Researcher: The target is NAD(P)H-dependent oxidoreductase subunit E, from Bacillota.

Target sequence: MSAKYKSLIENTKKDGGIFDVLLAIQKESNYVTKAGILETAEAFGMSPAHVYDAASFYSMLRFEPPSLTEILICRGAPCHVAGSVEVIAAIEKEIGIKIGEKTDDGRYSFDYTECLGQCQAAPAVLVNGKLYTDITPEDIPVLLEKGGPEESWKN

Starting minibinder, 90 residues: SREREREERLVLNFLFLFPGGGGYRNPRRTAEANRRMIDNDFGMPREMQERVLEIMERVMRDEENRRLLERDPRAFHRMLEERIMRELMQ

Computed backbone of the complex, before any changes:
Amino acid sequence: MSAKYKSLIENTKKDGGIFDVLLAIQKESNYVTKAGILETAEAFGMSPAHVYDAASFYSMLRFEPPSLTEILICRGAPCHVAGSVEVIAAIEKEIGIKIGEKTDDGRYSFDYTECLGQCQAAPAVLVNGKLYTDITPEDIPVLLEKGGPEESWKN
Amino acid sequence: SREREREERLVLNFLFLFPGGGGYRNPRRTAEANRRMIDNDFGMPREMQERVLEIMERVMRDEENRRLLERDPRAFHRMLEERIMRELMQ
């Protein structure tokens, strides 16, 4: 018998419901795993499909490992002159945190990095290690949508 | 506060069986089924349950909310959660 969450579920049920159980599983494993769905469904006498379907309506529950999107922007003086301050503000607005922070859900981190050697194409940003140059504030929503553009960036 | 967090979790558990399957359209029947089938009210006072149900019925009387439910049920659920929390906690 797969009982990965048996004690967690039993202890959580003492003073909580099915949503609390799913949250506890997410805290333990960083997302609501398939095993978590199956064991929760058994514990509450529901089909796994019902548990998943209802749970999927709760935006605070994740059903895949959180994908950290690391955003790094050059801190060099040439990049600053080329307008990186406005780009920083646009990124902060898009993801809801200040540079130097991580979002509470683990989806984004935003920080400075050393000069990227792209001063001629500044401002430059790394998104999960991929380099994007000649960035404007208007590019940010597209750049960060679903982890980046599906086609070659304009460079 | 911890008491506010507990109250929020009571609401989230209470709402669990409403998404999908027309649960929002028959909220009192869904609440009764939830209580009987999975015992998921966890000490939520009946007065508080009634207040939540009244809010849900008011939300469902508004045609724009019904259209939102059909168009984007997950956005509807988020709006409903926020509305309930705002009205109960103020």

Where does the binder sit?

Modeller: Mainly against target residues G17 to L22 and A54 to Y58, with F44 and M46 alongside. The site is largely nonpolar but includes the acidic D20. All structures and outcomes here are computed predictions, not laboratory measurements.

Researcher: The first trial makes the binder replacements L15Q and P19E. L15 grazes target Y58, and P19, in a loop, rests on target F57. What happens?

Modeller: The variant comes out far behind the start in the prediction, with no reliable placement. Charge beside an aromatic surface may be costly, but the replacements cannot be separated. The start remains the incumbent, our best design so far.

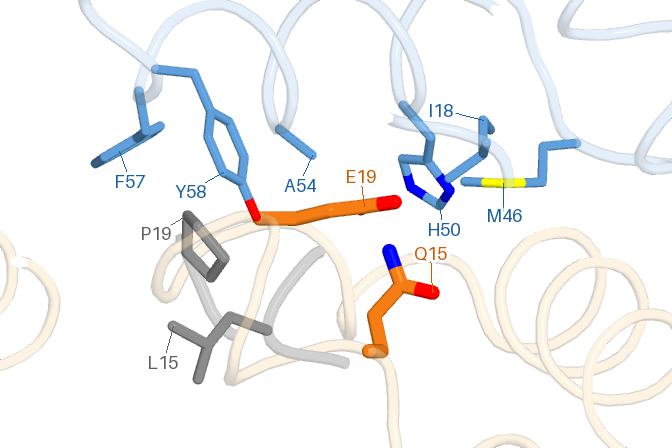
L15Q and P19E overlaid on the earlier pose near target F57 and Y58, with old side chains gray, new ones orange and target residues blue. The close-ups each come from a single predicted structure, whose polar contacts are dashed; the text follows the consensus of the predictions, so the two can differ.

Researcher: What about L12K and P19I? L12, in helix 1, touches target F19 and Y58, while the proline meets F57.

Modeller: This pair comes out ahead and becomes the incumbent. K12 keeps both contacts and a backbone hydrogen bond to target Y58, and adds M60. I19 touches target A54, F57 and Y58, with a backbone hydrogen bond to H50. Lysine's hydrocarbon stem plausibly stands in for leucine, though either replacement could supply the gain.

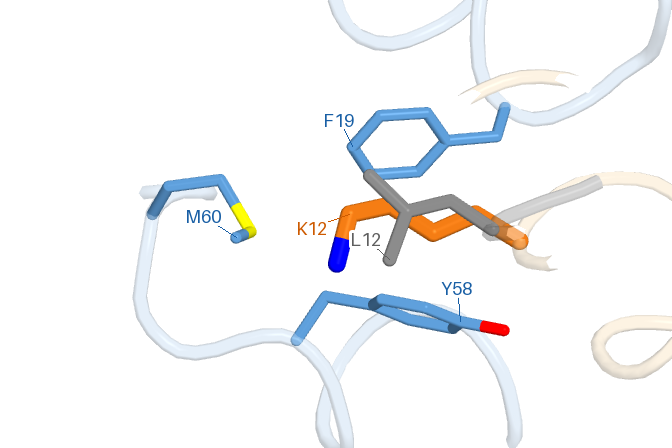
L12K beside target F19, Y58 and M60.

Researcher: And R9K with K12R? In helix 1, R9 forms a salt bridge with target D20 and touches F19 and L23; K12 lies against target F19, Y58 and M60.

Modeller: The prediction puts that far behind. K9 touches target D20 without the salt bridge and hydrogen-bonds to the D15 backbone. R12 loses target M60 and the bond to Y58. Side-chain geometry apparently matters beyond charge.

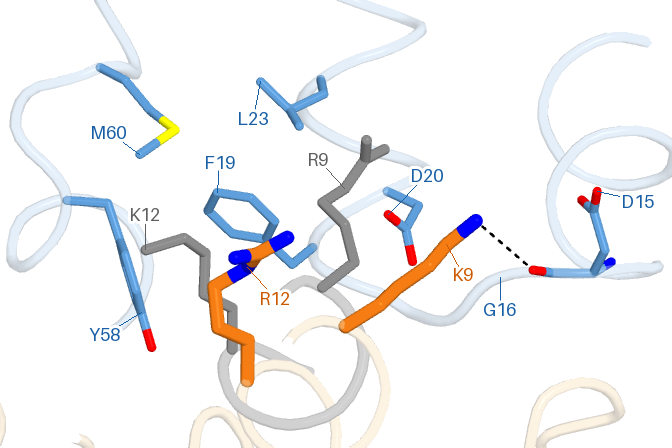
R9K and K12R near target D15, F19, D20 and Y58.

Researcher: How do E7I and I19A fare? E7, in helix 1, has no lasting target contact; I19 covers target A54, F57 and Y58.

Modeller: They come out ahead, and both carry forward alongside K12. I7 also stays off the target, while A19 keeps only target A54 and F57. The contacts do not explain the improvement.

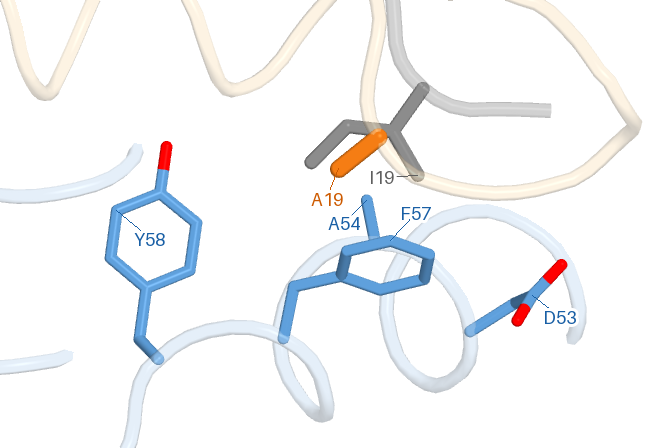
I19A beside target A54, F57 and Y58.

Researcher: In helix 5, what of R74P and H77D? R74 hydrogen-bonds to the target's S56 backbone and touches F57; H77 leans on target F57 and Y58.

Modeller: Far behind the incumbent, with no dependable pose predicted. Proline may disturb the helix, and aspartate may suit those aromatic rings poorly.

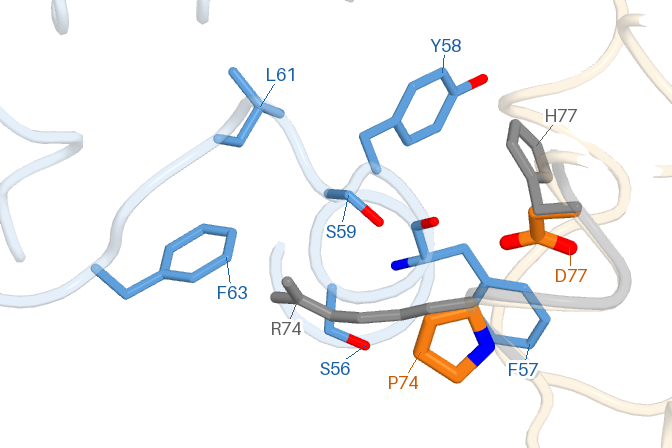
R74P and H77D overlaid on the earlier pose near target S56, F57 and Y58.

Researcher: Take F16M with D41P. F16, in helix 1, nestles among target I18, L22, M46, V51, A54, A55 and Y58. D41, in helix 2, touches target F44.

Modeller: This trial comes out far behind. M16 no longer reaches target L22, M46 or V51, and P41 leaves the interface. A less filled pocket or a distorted helix could be responsible.

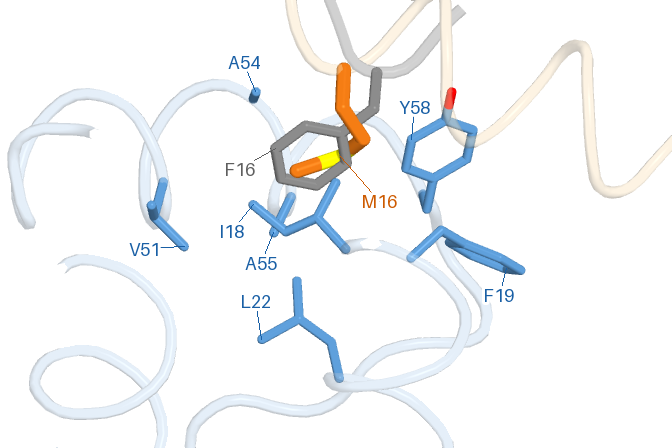
F16M among target I18, L22, V51 and Y58.

Researcher: Suppose K12R is paired with Y24L? K12 contacts target F19 and Y58; the binder's loop residue Y24 brushes target F57.

Modeller: In the prediction, it falls far behind. R12 keeps only target F19, L24 makes no stable contact, and binder positions 12 and 16 lose their backbone bonds to Y58. Both K12R variants lose those bonds, casting suspicion on arginine without isolating it.

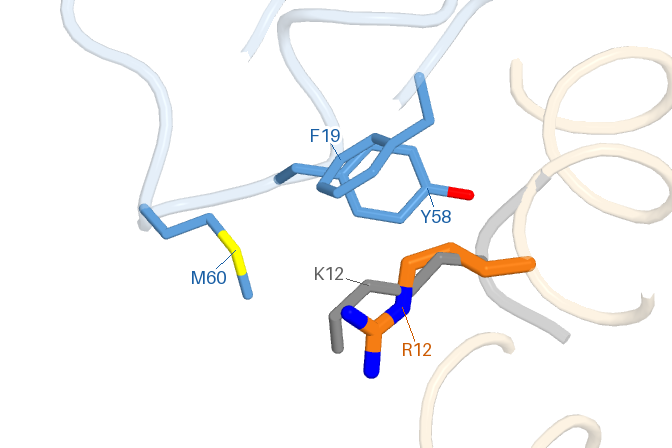
K12R beside target F19, Y58 and M60.

Researcher: What do H77R and R78V do? H77 meets target F57 and Y58, and its neighbour R78 skims target S59.

Modeller: They leave the design far behind. R77 retains both rings and adds a hydrogen bond to the target's F57 backbone, while V78 sits clear. Binder F16 loses target V51 and binder M37 loses target F44, suggesting a shifted fit.

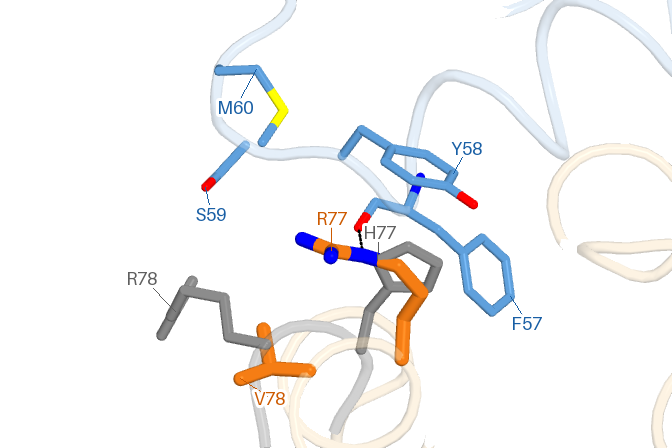
H77R and R78V near target F57, Y58 and S59.

Researcher: Consider F16W and R74Q. F16 occupies the nonpolar pocket, and R74 engages target S56 and F57.

Modeller: The pair comes out far behind in the prediction. Q74 preserves arginine's contacts, while W16 gains target F19 and L61 but loses M46. The larger ring may strain the fit, though the contacts offer no clear explanation.

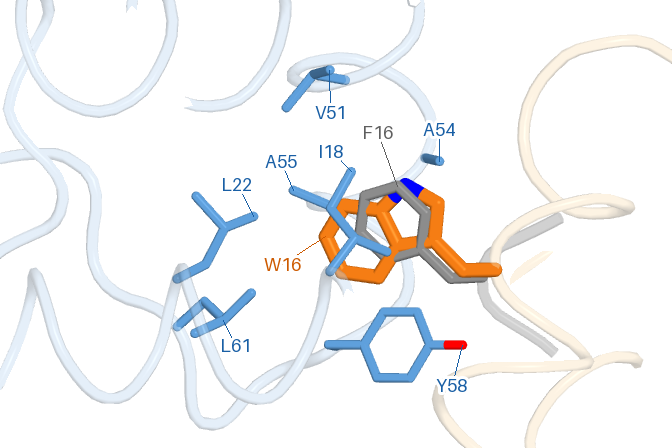
F16W among target I18, L22, Y58 and L61.

Researcher: And F16I with F42V? Besides that pocket residue, this changes a binder loop ring resting on target G17 and I18.

Modeller: The incumbent stays far ahead. I16 reaches only target I18, A54 and Y58, and V42 has no persistent contact. These shorter, branched side chains probably cannot cover what the rings do.

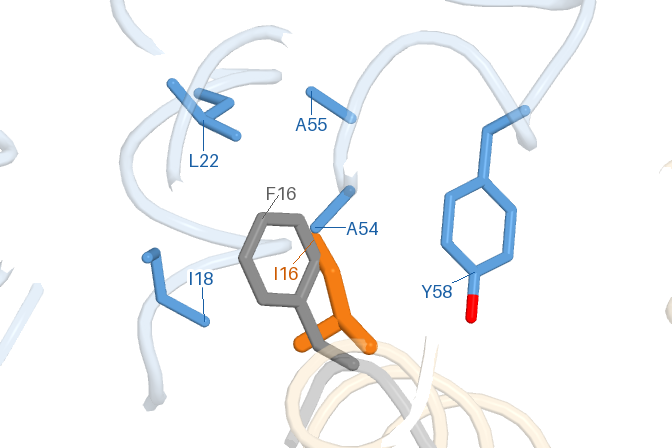
F16I near target I18, A54 and Y58, with the old binder overlaid on the new pose.

Researcher: How about F42L and P73S? F42 covers target G17 and I18; P73, in helix 5, touches target F57.

Modeller: That variant lands far behind. S73 still touches target F57, but L42 only grazes target G17. Lost ring packing is a plausible cause, although removing proline could also matter.

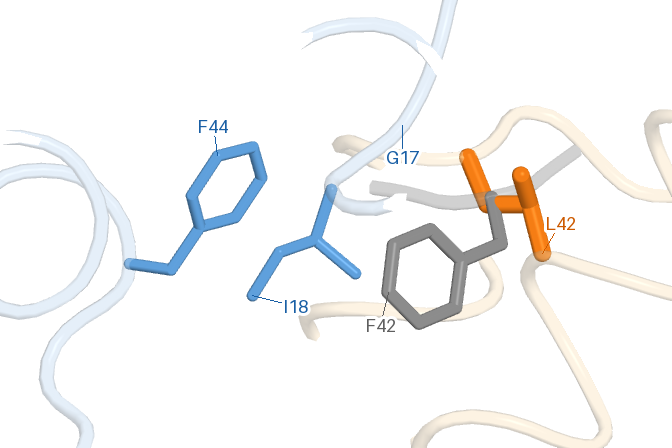
F42L near target G17, I18 and F44.

Researcher: What follows from R9E and D41N? R9 pairs with target D20, and D41 sits against target F44.

Modeller: The prediction places it far behind and settles on no trustworthy arrangement. Glutamate probably repels target D20, though asparagine's share is unknown.

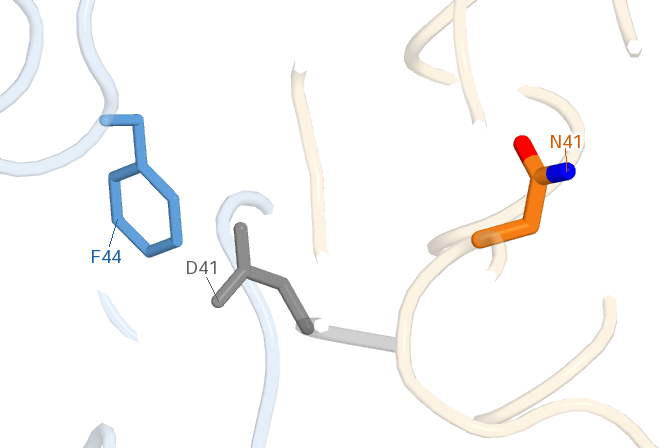
D41N overlaid on the earlier pose beside target F44.

Researcher: Then F16H with P73I, changing the ring in the target's pocket and the proline against its F57?

Modeller: Far behind as well, and its position is uncertain. Histidine is smaller and more polar than phenylalanine, so it likely suits the pocket poorly; isoleucine may contribute too.

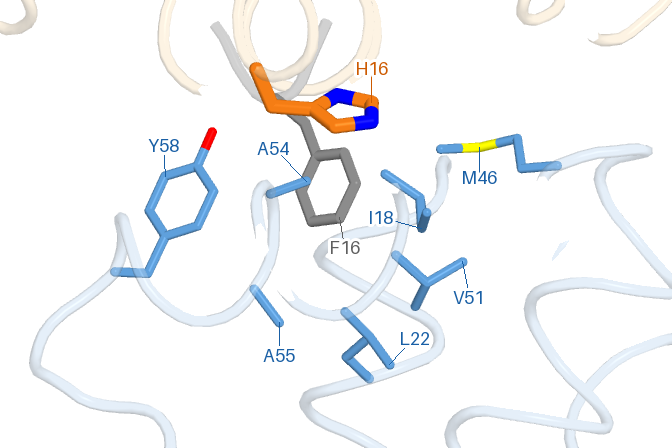
F16H among target I18, L22, V51 and Y58.

Researcher: Where do A19L and D41E lead? A19 touches target A54 and F57, and D41 meets target F44.

Modeller: They come out behind in the prediction. L19 adds target Y58 and a backbone bond to H50, while E41 trades target F44 for a salt bridge with target K13. Binder F16 loses its backbone bond to Y58, which may outweigh those additions.

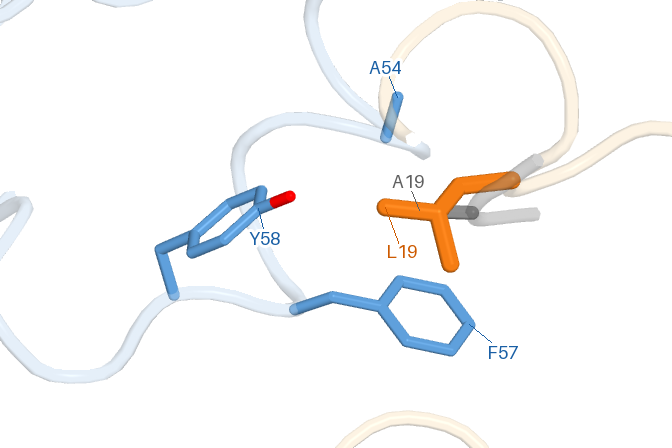
A19L beside target A54, F57 and Y58.

Researcher: And L69N with H77V? L69, in helix 4, lies on target F57; H77 spans target F57 and Y58.

Modeller: This comes out far behind. N69 loses its contact, V77 scarcely reaches either ring, and binder K12 lets go of target Y58. Reduced cover over the aromatic pair is a likely reason.

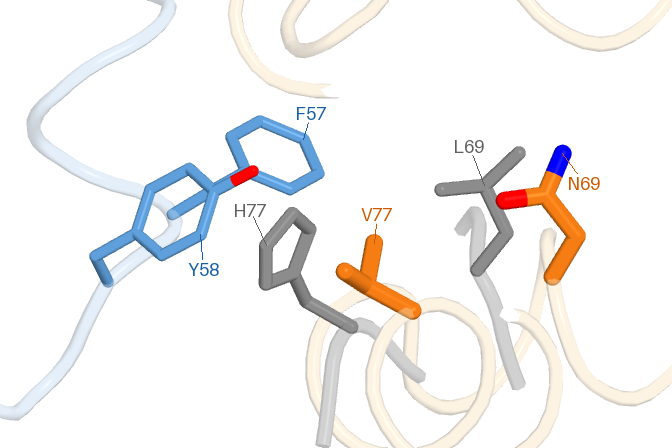
H77V and L69N beside target F57 and Y58.

Researcher: Which design is best overall?

Modeller: The one carrying E7I, L12K and P19A, which comes out far ahead of the start in the prediction, with a confidently modelled interface.

Final sequence: SRERERIERLVKNFLFLFAGGGGYRNPRRTAEANRRMIDNDFGMPREMQERVLEIMERVMRDEENRRLLERDPRAFHRMLEERIMRELMQ

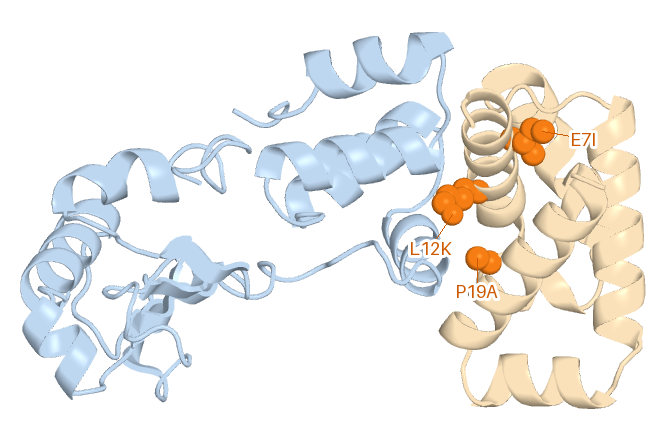
The whole final complex, with the target pale blue, the binder pale orange and side chains that differ from the start as orange spheres.

Researcher: What does this target want from a binder?

Modeller: Since replacements come in pairs, individual preferences are inferences. The predictions favor phenylalanine at binder position 16, filling the nonpolar pocket, and at 42, covering target G17 and I18. They favor binder R9 paired with target D20, and K12 lying along target F19 and Y58, with backbone bonds from positions 12 and 16 to Y58. Binder N13, never varied, hydrogen-bonds to target D20 and the neighbouring backbone.

Around target F57, they favor keeping binder L69, P73, R74 and H77, with a small alanine at 19. They disfavor variants that put acids at binder positions 9, 19 or 77, introduce proline into the contacting helices, or exchange either phenylalanine. Even swaps between lysine and arginine at 9 and 12 look best avoided.